# Fitting a minibinder to a halobacterial output domain

The target, a halobacterial output domain-containing protein from Halorussus, presented a site where hydrophobic side chains lay among acidic ones. A binder had to cover the nonpolar surface without stranding charged or hydrogen-bonding groups away from water. All structures and binding effects here were computed and would need experimental confirmation.

Target sequence: MNEDNTVQILATDPEDGTYRVTYSYPSDPPSIAVPLAIVEMTDSDVMDLRPLYEATEVDPDALDDLFRPTASGAVRECNVTFRYHGYEVTVKSYGRIVIRETVFQ

Starting 90-residue minibinder: SKLSREEKIEIIEEGIKIIEEEFPDIAEKAKRLVEKYIEKGDLKSLRKALLYSLPAIFRYESKYKKRLYDPELLEKAKKLLKEIEEEENQ

Predicted structure:
């Protein structure tokens, strides 16, 4: 985790256009963490962002609940992948997001 | 015209006030980043403080959350972000 407990880009792969991002679940809900990560990557393109519920088929409330521990305390190990703002976004268990630039042919 | 230091902080604190009941953990992070900006004067803390005050505005700008929408605050936030970007590029 970073010192200020905020969304942070851990690593980039310029050849793949891949950004590995951490966020603090549940204090950073994924539906908020994704736009924050995109803004951090694009360095001030926040004016062009649209809310997830308008720009994607993902329900932000469902996304935010997906990684909530079960009654036994287990966290689902699953991935949700969707396109947002020209990127392919994968939200993972345990506070990880992978963002990849999408090249259209 | 350019925003003063005090005006920049006020914009962020107005955003924090809108979000703090629904997103208290996000609001607390924004408050701590404002404190860091006051102490150090760095653009990185200012940018993070503003971004953490914005998620509720973007999420609640929709027609479903219209009562929390403040178009004047949104325009001030957009101006502040543009000014930060310009200062970072100098």
């Amino acid at each position: 985790m970073n010192e200020d407990n905020t969304v942070q880009i851990l690593a980039t792969d310029p050849e793949d256009g891949t950004y590995r991002v951490t966020y603090s679940y549940p204090s950073d809900p994924p539906s908020i963490a994704v736009p924050l990560a995109i803004v951090e990557m694009t360095d001030s393109d926040v004016m062009d962002l649209r809310p997830l519920y308008e720009a994607t088929e993902v329900d932000p409330d469902a996304l935010d609940d997906l990684f909530r521990p079960t009654a036994s305390g287990a966290v689902r190990e699953c991935n949700v992948t969707f396109r947002y703002h020209g990127y392919e976004v994968t939200v993972k268990s345990y506070g990880r997001i992978v963002i990849r630039e999408t090249v259209f042919q | 015209s350019k925003l003063s230091r005090e005006e920049k902080i006020e914009i962020i604190e107005e955003g924090i006030k809108i979000i703090e009941e629904e997103f208290p953990d996000i609001a607390e992070k924004a408050k701590r980043l404002v404190e860091k900006y006051i102490e150090k004067g760095d653009l990185k803390s200012l940018r993070k403080a503003l971004l953490y005050s914005l998620p509720a505005i973007f999420r609640y700008e929709s027609k479903y959350k219209k009562r929390l929408y403040d178009p004047e605050l949104l325009e001030k936030a957009k101006k502040l972000l543009k000014e930060i970007e310009e200062e970072e590029n100098q």

Each step altered the template, meaning the best design so far. Residues belong to the binder unless assigned to the target.

## Step 1. Positions 52 and 78

With Y52->P + K78->R installed, the design was predicted to be a far inferior binder. In helix 3, Y52 had contacted target T6 and L36 and hydrogen-bonded to target D28 and the V7 backbone; K78, in helix 4, had touched target M47. No reliable pose emerged. Proline lacks tyrosine's hydroxyl and disrupts helices, making it the likelier, though unproven, cause.

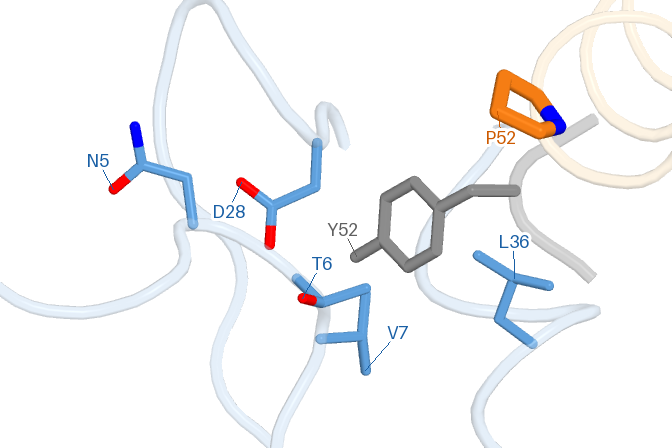
Y52->P near target T6, V7, D28 and L36, with the old side chain gray, the new one orange and target residues blue. Only one of the repeated predictions is pictured each time, with dashes for its possible hydrogen bonds; the text goes by what most predictions agree on, which may be fewer bonds.

## Step 2. Positions 51 and 58

L51->F + F58->Y, placed in the template, shifted predicted binding very unfavorably. These helix 3 residues had rested against target V39 and V46, respectively, and the variant could not be docked with confidence. Extra bulk or a buried hydroxyl may have suited this nonpolar patch poorly.

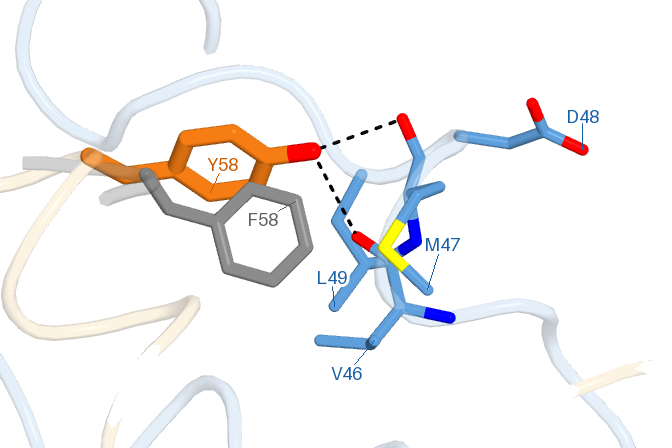
F58->Y near target V46, M47, D48 and L49.

## Step 3. Position 26

Predicted affinity after I26->Y was greatly reduced. I26, in helix 2, had nestled against target D28, P29 and I32. Tyrosine gave no dependable pose, suggesting that its ring was too large.

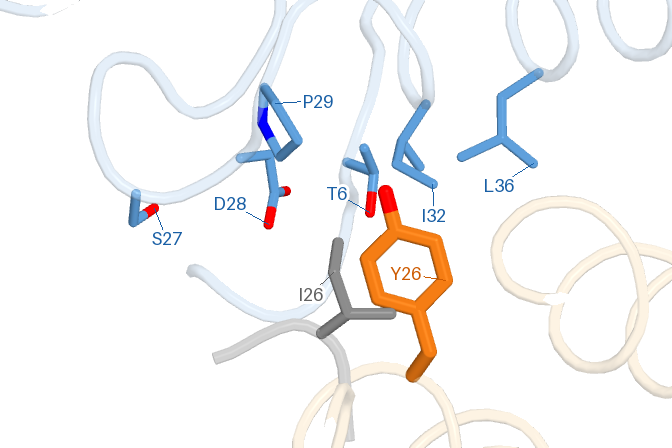
I26->Y near target S27, D28, P29 and I32.

## Step 4. Position 63

In short, K63->Y likely made binding much worse, with no trustworthy model of the complex. K63, in helix 3, had made no consistent target contact, so the contacts did not explain the loss.

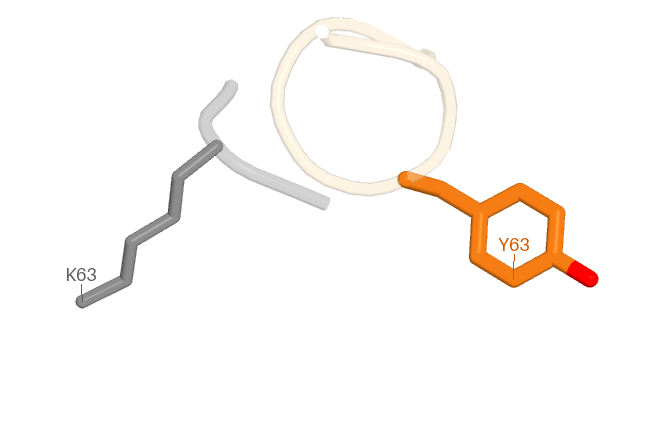
K63->Y laid onto the template's pose, with no target residue close enough to draw.

## Step 5. Positions 47 and 58

Carrying R47->M + F58->L, the modelled complex appeared far less stable than the template's, and its pose was uncertain. Methionine could not replace the hydrogen bond from R47, in helix 3, to the target V39 backbone, and leucine offered less surface than F58 for target V46. Either could have been responsible.

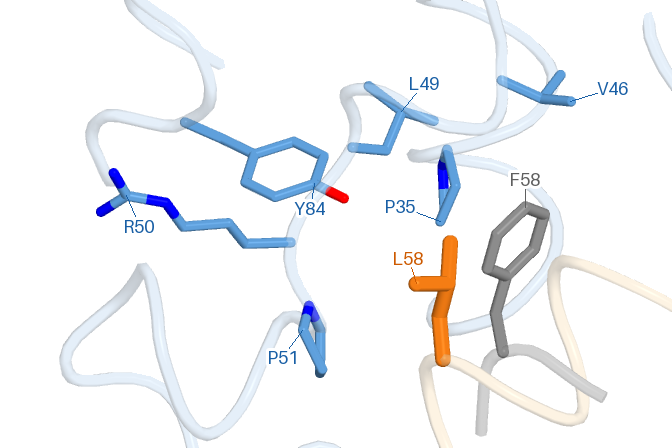
F58->L near target P35, V46, L49 and P51.

## Step 6. Position 26

Following I26->F, the binder was predicted to bind much more weakly. No credible pose replaced isoleucine's fit against target D28, P29 and I32. Phenylalanine lacks tyrosine's hydroxyl yet fared similarly, pointing to ring bulk as the shared problem.

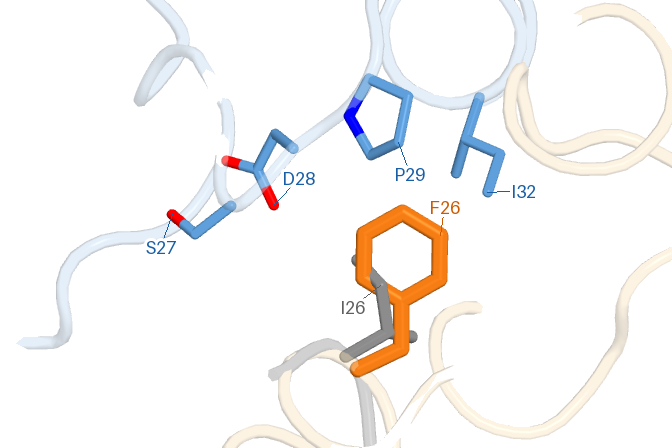
I26->F laid onto the template's pose, near target S27, D28, P29 and I32.

## Step 7. Position 26

With I26->V installed, the design was predicted to be a superior binder and became the template. Valine kept target P29 but gave up target D28 and I32. F23 also reached target P29, while S62 left target Y53. Taken with the aromatic variants, this suggested a tight space where a smaller side chain allowed better seating.

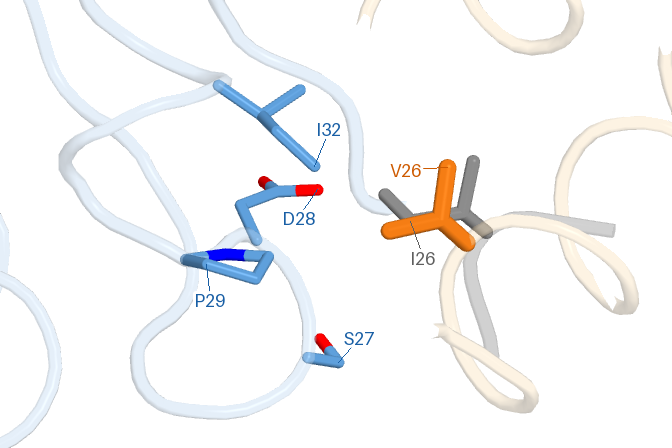
I26->V near target S27, D28, P29 and I32.

## Step 8. Positions 48 and 59

K48->Q + R59->K shifted computed binding sharply for the worse, leaving no reliable pose. Both sat in helix 3. K48 had formed a salt bridge with target D4 and a hydrogen bond with target T6. R59 had bridged to target D61 and D64, hydrogen-bonded to target S31 and touched target P60. Glutamine removed a charge and lysine offered fewer hydrogen-bond donors, but their effects could not be separated.

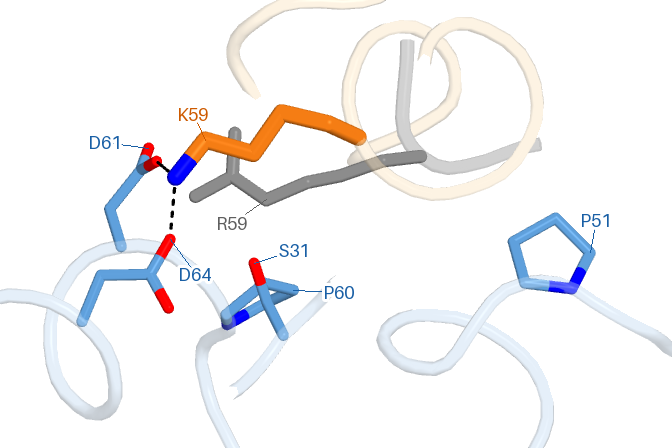
R59->K near target S31, P60, D61 and D64.

## Step 9. Position 59

Predicted affinity after R59->W was reduced. Tryptophan exchanged arginine's polar network for contact with target P35, and this nonpolar packing apparently did not repay the loss.

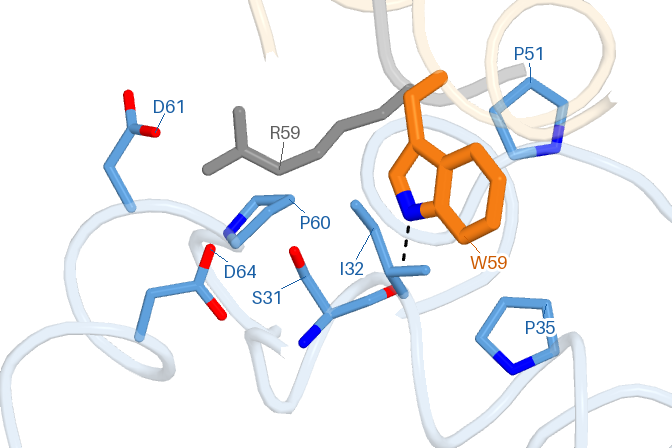
R59->W near target S31, P35, D61 and D64.

## Step 10. Position 77

For A77->G, the prediction was essentially no change, and the template stood. Alanine, in helix 4, had only grazed target M47, and glycine made no lasting contact, suggesting a peripheral position. Elsewhere, L51 reached target L36, and K48 traded its salt bridge with target D4 for a hydrogen bond to the target V7 backbone.

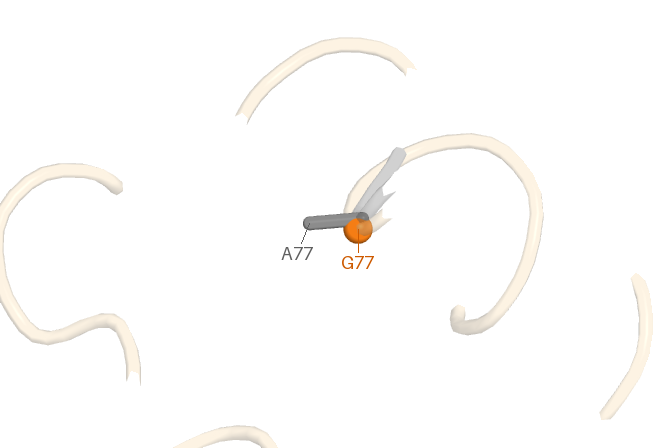
A77->G with the old binder laid onto the new pose and no target residue close enough to draw.

## Step 11. Position 36

Carrying K36->I, the modelled complex appeared about as stable as the template's, which was retained. K36, in helix 2, had merely brushed target D4, so probably little was lost when isoleucine made no regular contact. K48 gained packing with target T6, while F23 lost target P29.

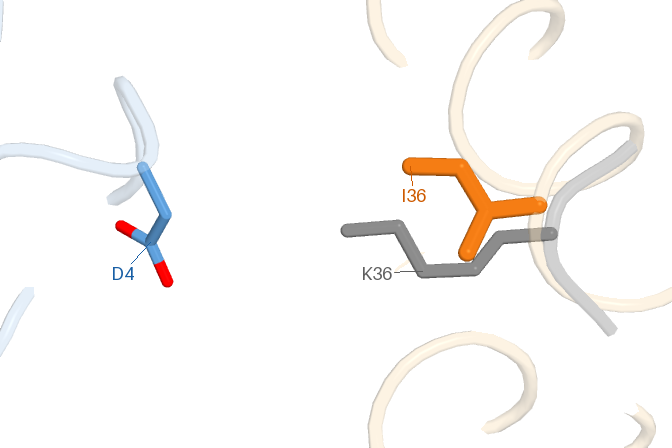
K36->I near target D4.

## Step 12. Position 48

Following K48->T, the binder was expected to bind about as strongly as before, and the template stayed. Threonine lay against target T6 without lysine's hydrogen bond there or its salt bridge to target D4. K36 paired with that aspartate instead, perhaps compensating.

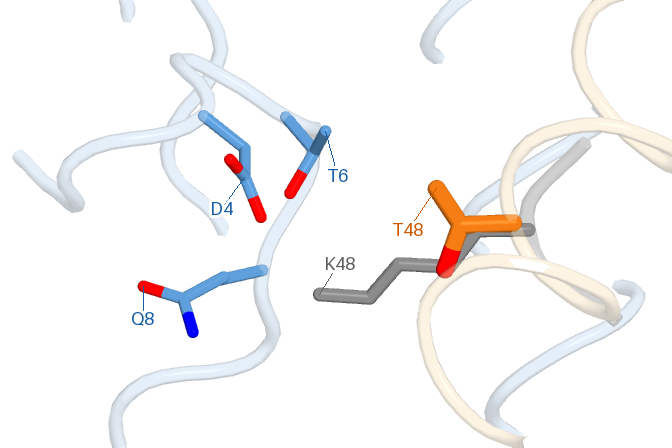
K48->T near target D4, T6 and Q8.

## Step 13. Position 29

With K29->L installed, the design was predicted to be a far poorer binder and had no convincing pose. From helix 2, K29 had hydrogen-bonded to target S27 and the N5 backbone and formed a salt bridge with target D28. Leucine could do none of this, which probably left those polar groups unsatisfied.

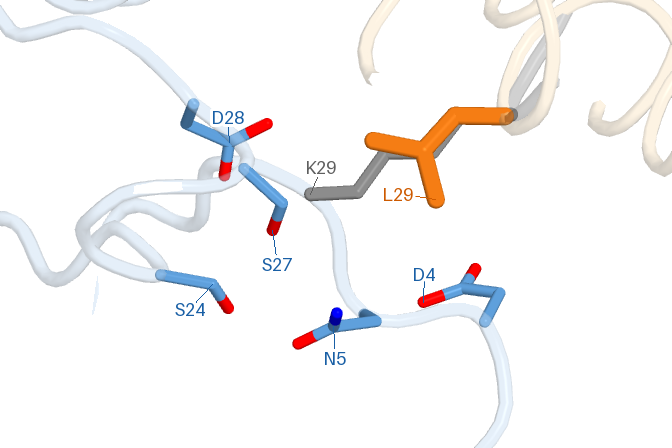
K29->L laid onto the template's pose, near target N5, S27 and D28.

## Step 14. Position 62

S62->V shifted predicted binding very unfavorably. Serine, in helix 3, had made no persistent contact in this template, whereas valine touched target Y53. That added contact did not explain the decline; valine's branching may have crowded the site or strained the helix.

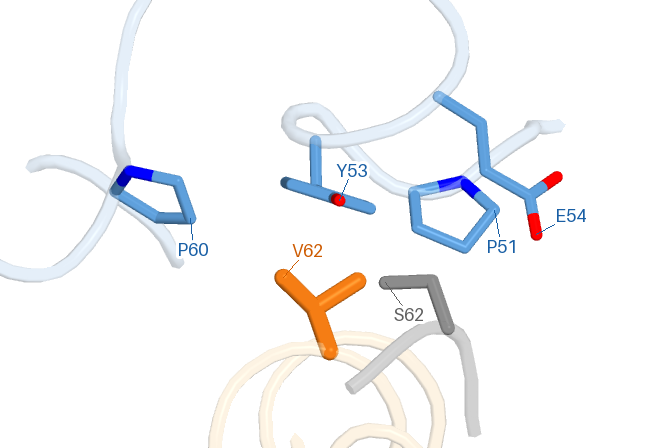
S62->V near target P51, Y53, E54 and P60.

## Step 15. Position 59

Predicted affinity after R59->E was improved, and this became the template. Glutamate abandoned arginine's partners, target S31, P60, D61 and D64, to lie against target P51 and L52 and hydrogen-bond to the backbone of target L52 and Y53. A carboxylate can accept bonds from backbone NH groups, as arginine, lysine and tryptophan cannot, which plausibly explained the gain.

Elsewhere, V26 reached target I32 and L33 reached target T6. F23 lost target P29, K48 lost its bridge to target D4, and E22 came near the like-charged target D61.

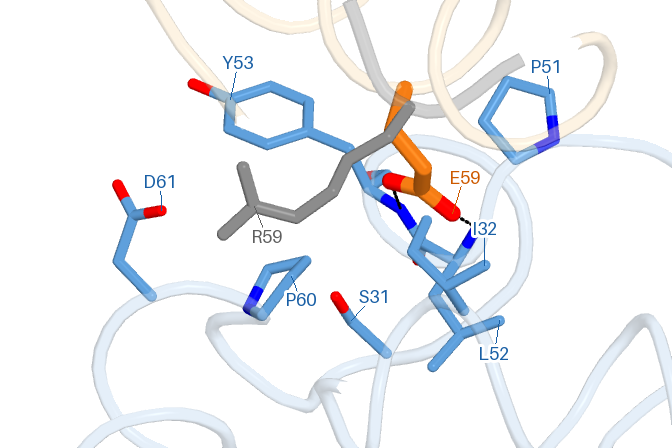
R59->E near target S31, P51, L52, Y53 and D61.

## Step 16. Positions 55 and 62

In brief, P55->I + S62->A likely gave better binding, and both were kept. In helix 3, isoleucine preserved proline's contacts with target I32, P35 and V46 and added target L36. S62 had by now contacted target P51, Y53 and E54, hydrogen-bonding to the last; alanine retained only packing with target P51 and E54.

F23 regained target P29, Y52 reached target I32, and K48 bonded to the target V7 backbone. V26 left target I32, and E22 no longer approached target D61. Fuller hydrophobic coverage and a more regular helix may have helped, but neither substitution was tested alone.

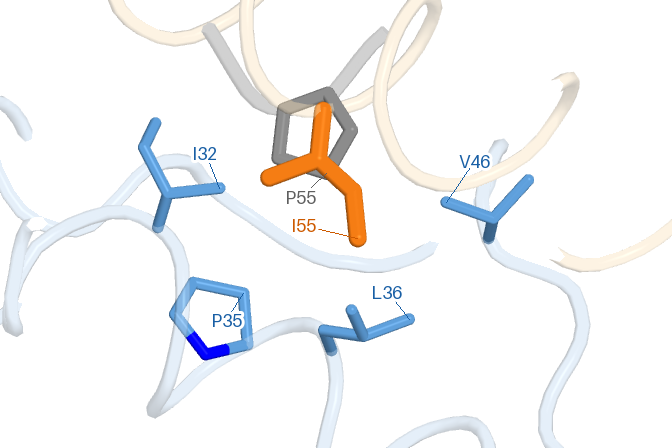
P55->I near target I32, P35, L36 and V46.

## What this target wants from a binder

The best design carried I26->V + P55->I + R59->E + S62->A. It was predicted to bind far better than the starting design, with a confidently modelled interface.

Final sequence: SKLSREEKIEIIEEGIKIIEEEFPDVAEKAKRLVEKYIEKGDLKSLRKALLYSLIAIFEYEAKYKKRLYDPELLEKAKKLLKEIEEEENQ

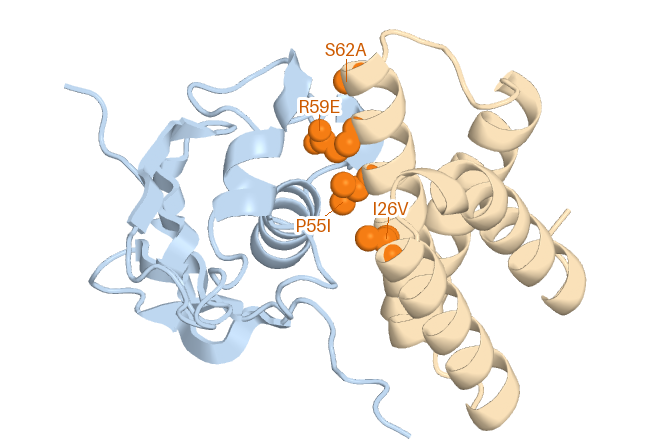
The final complex, with the target pale blue, the binder pale orange and side chains that differ from the start as orange spheres.

The predictions favored a hydrophobic face on helix 3, with L51, Y52, I55 and F58 together covering target I32, P35, L36, V39, V46 and M47, although these positions were changed only in paired substitutions. Around that face, they favored polar groups with specific partners: lysine at 29 for target N5, S27 and D28, and a carboxylate at 59 for the backbone of target L52 and Y53. K63, which ultimately bridged to target D61, was also worth keeping.

Small side chains were favored at the edges, with valine at 26 and alanine or serine at 62. Positions 36, 48 and 77 tolerated the single substitutions tried. The predictions argued against aromatic rings at 26, 59 and 63, leucine at 29, valine at 62 and, less certainly, proline at 52.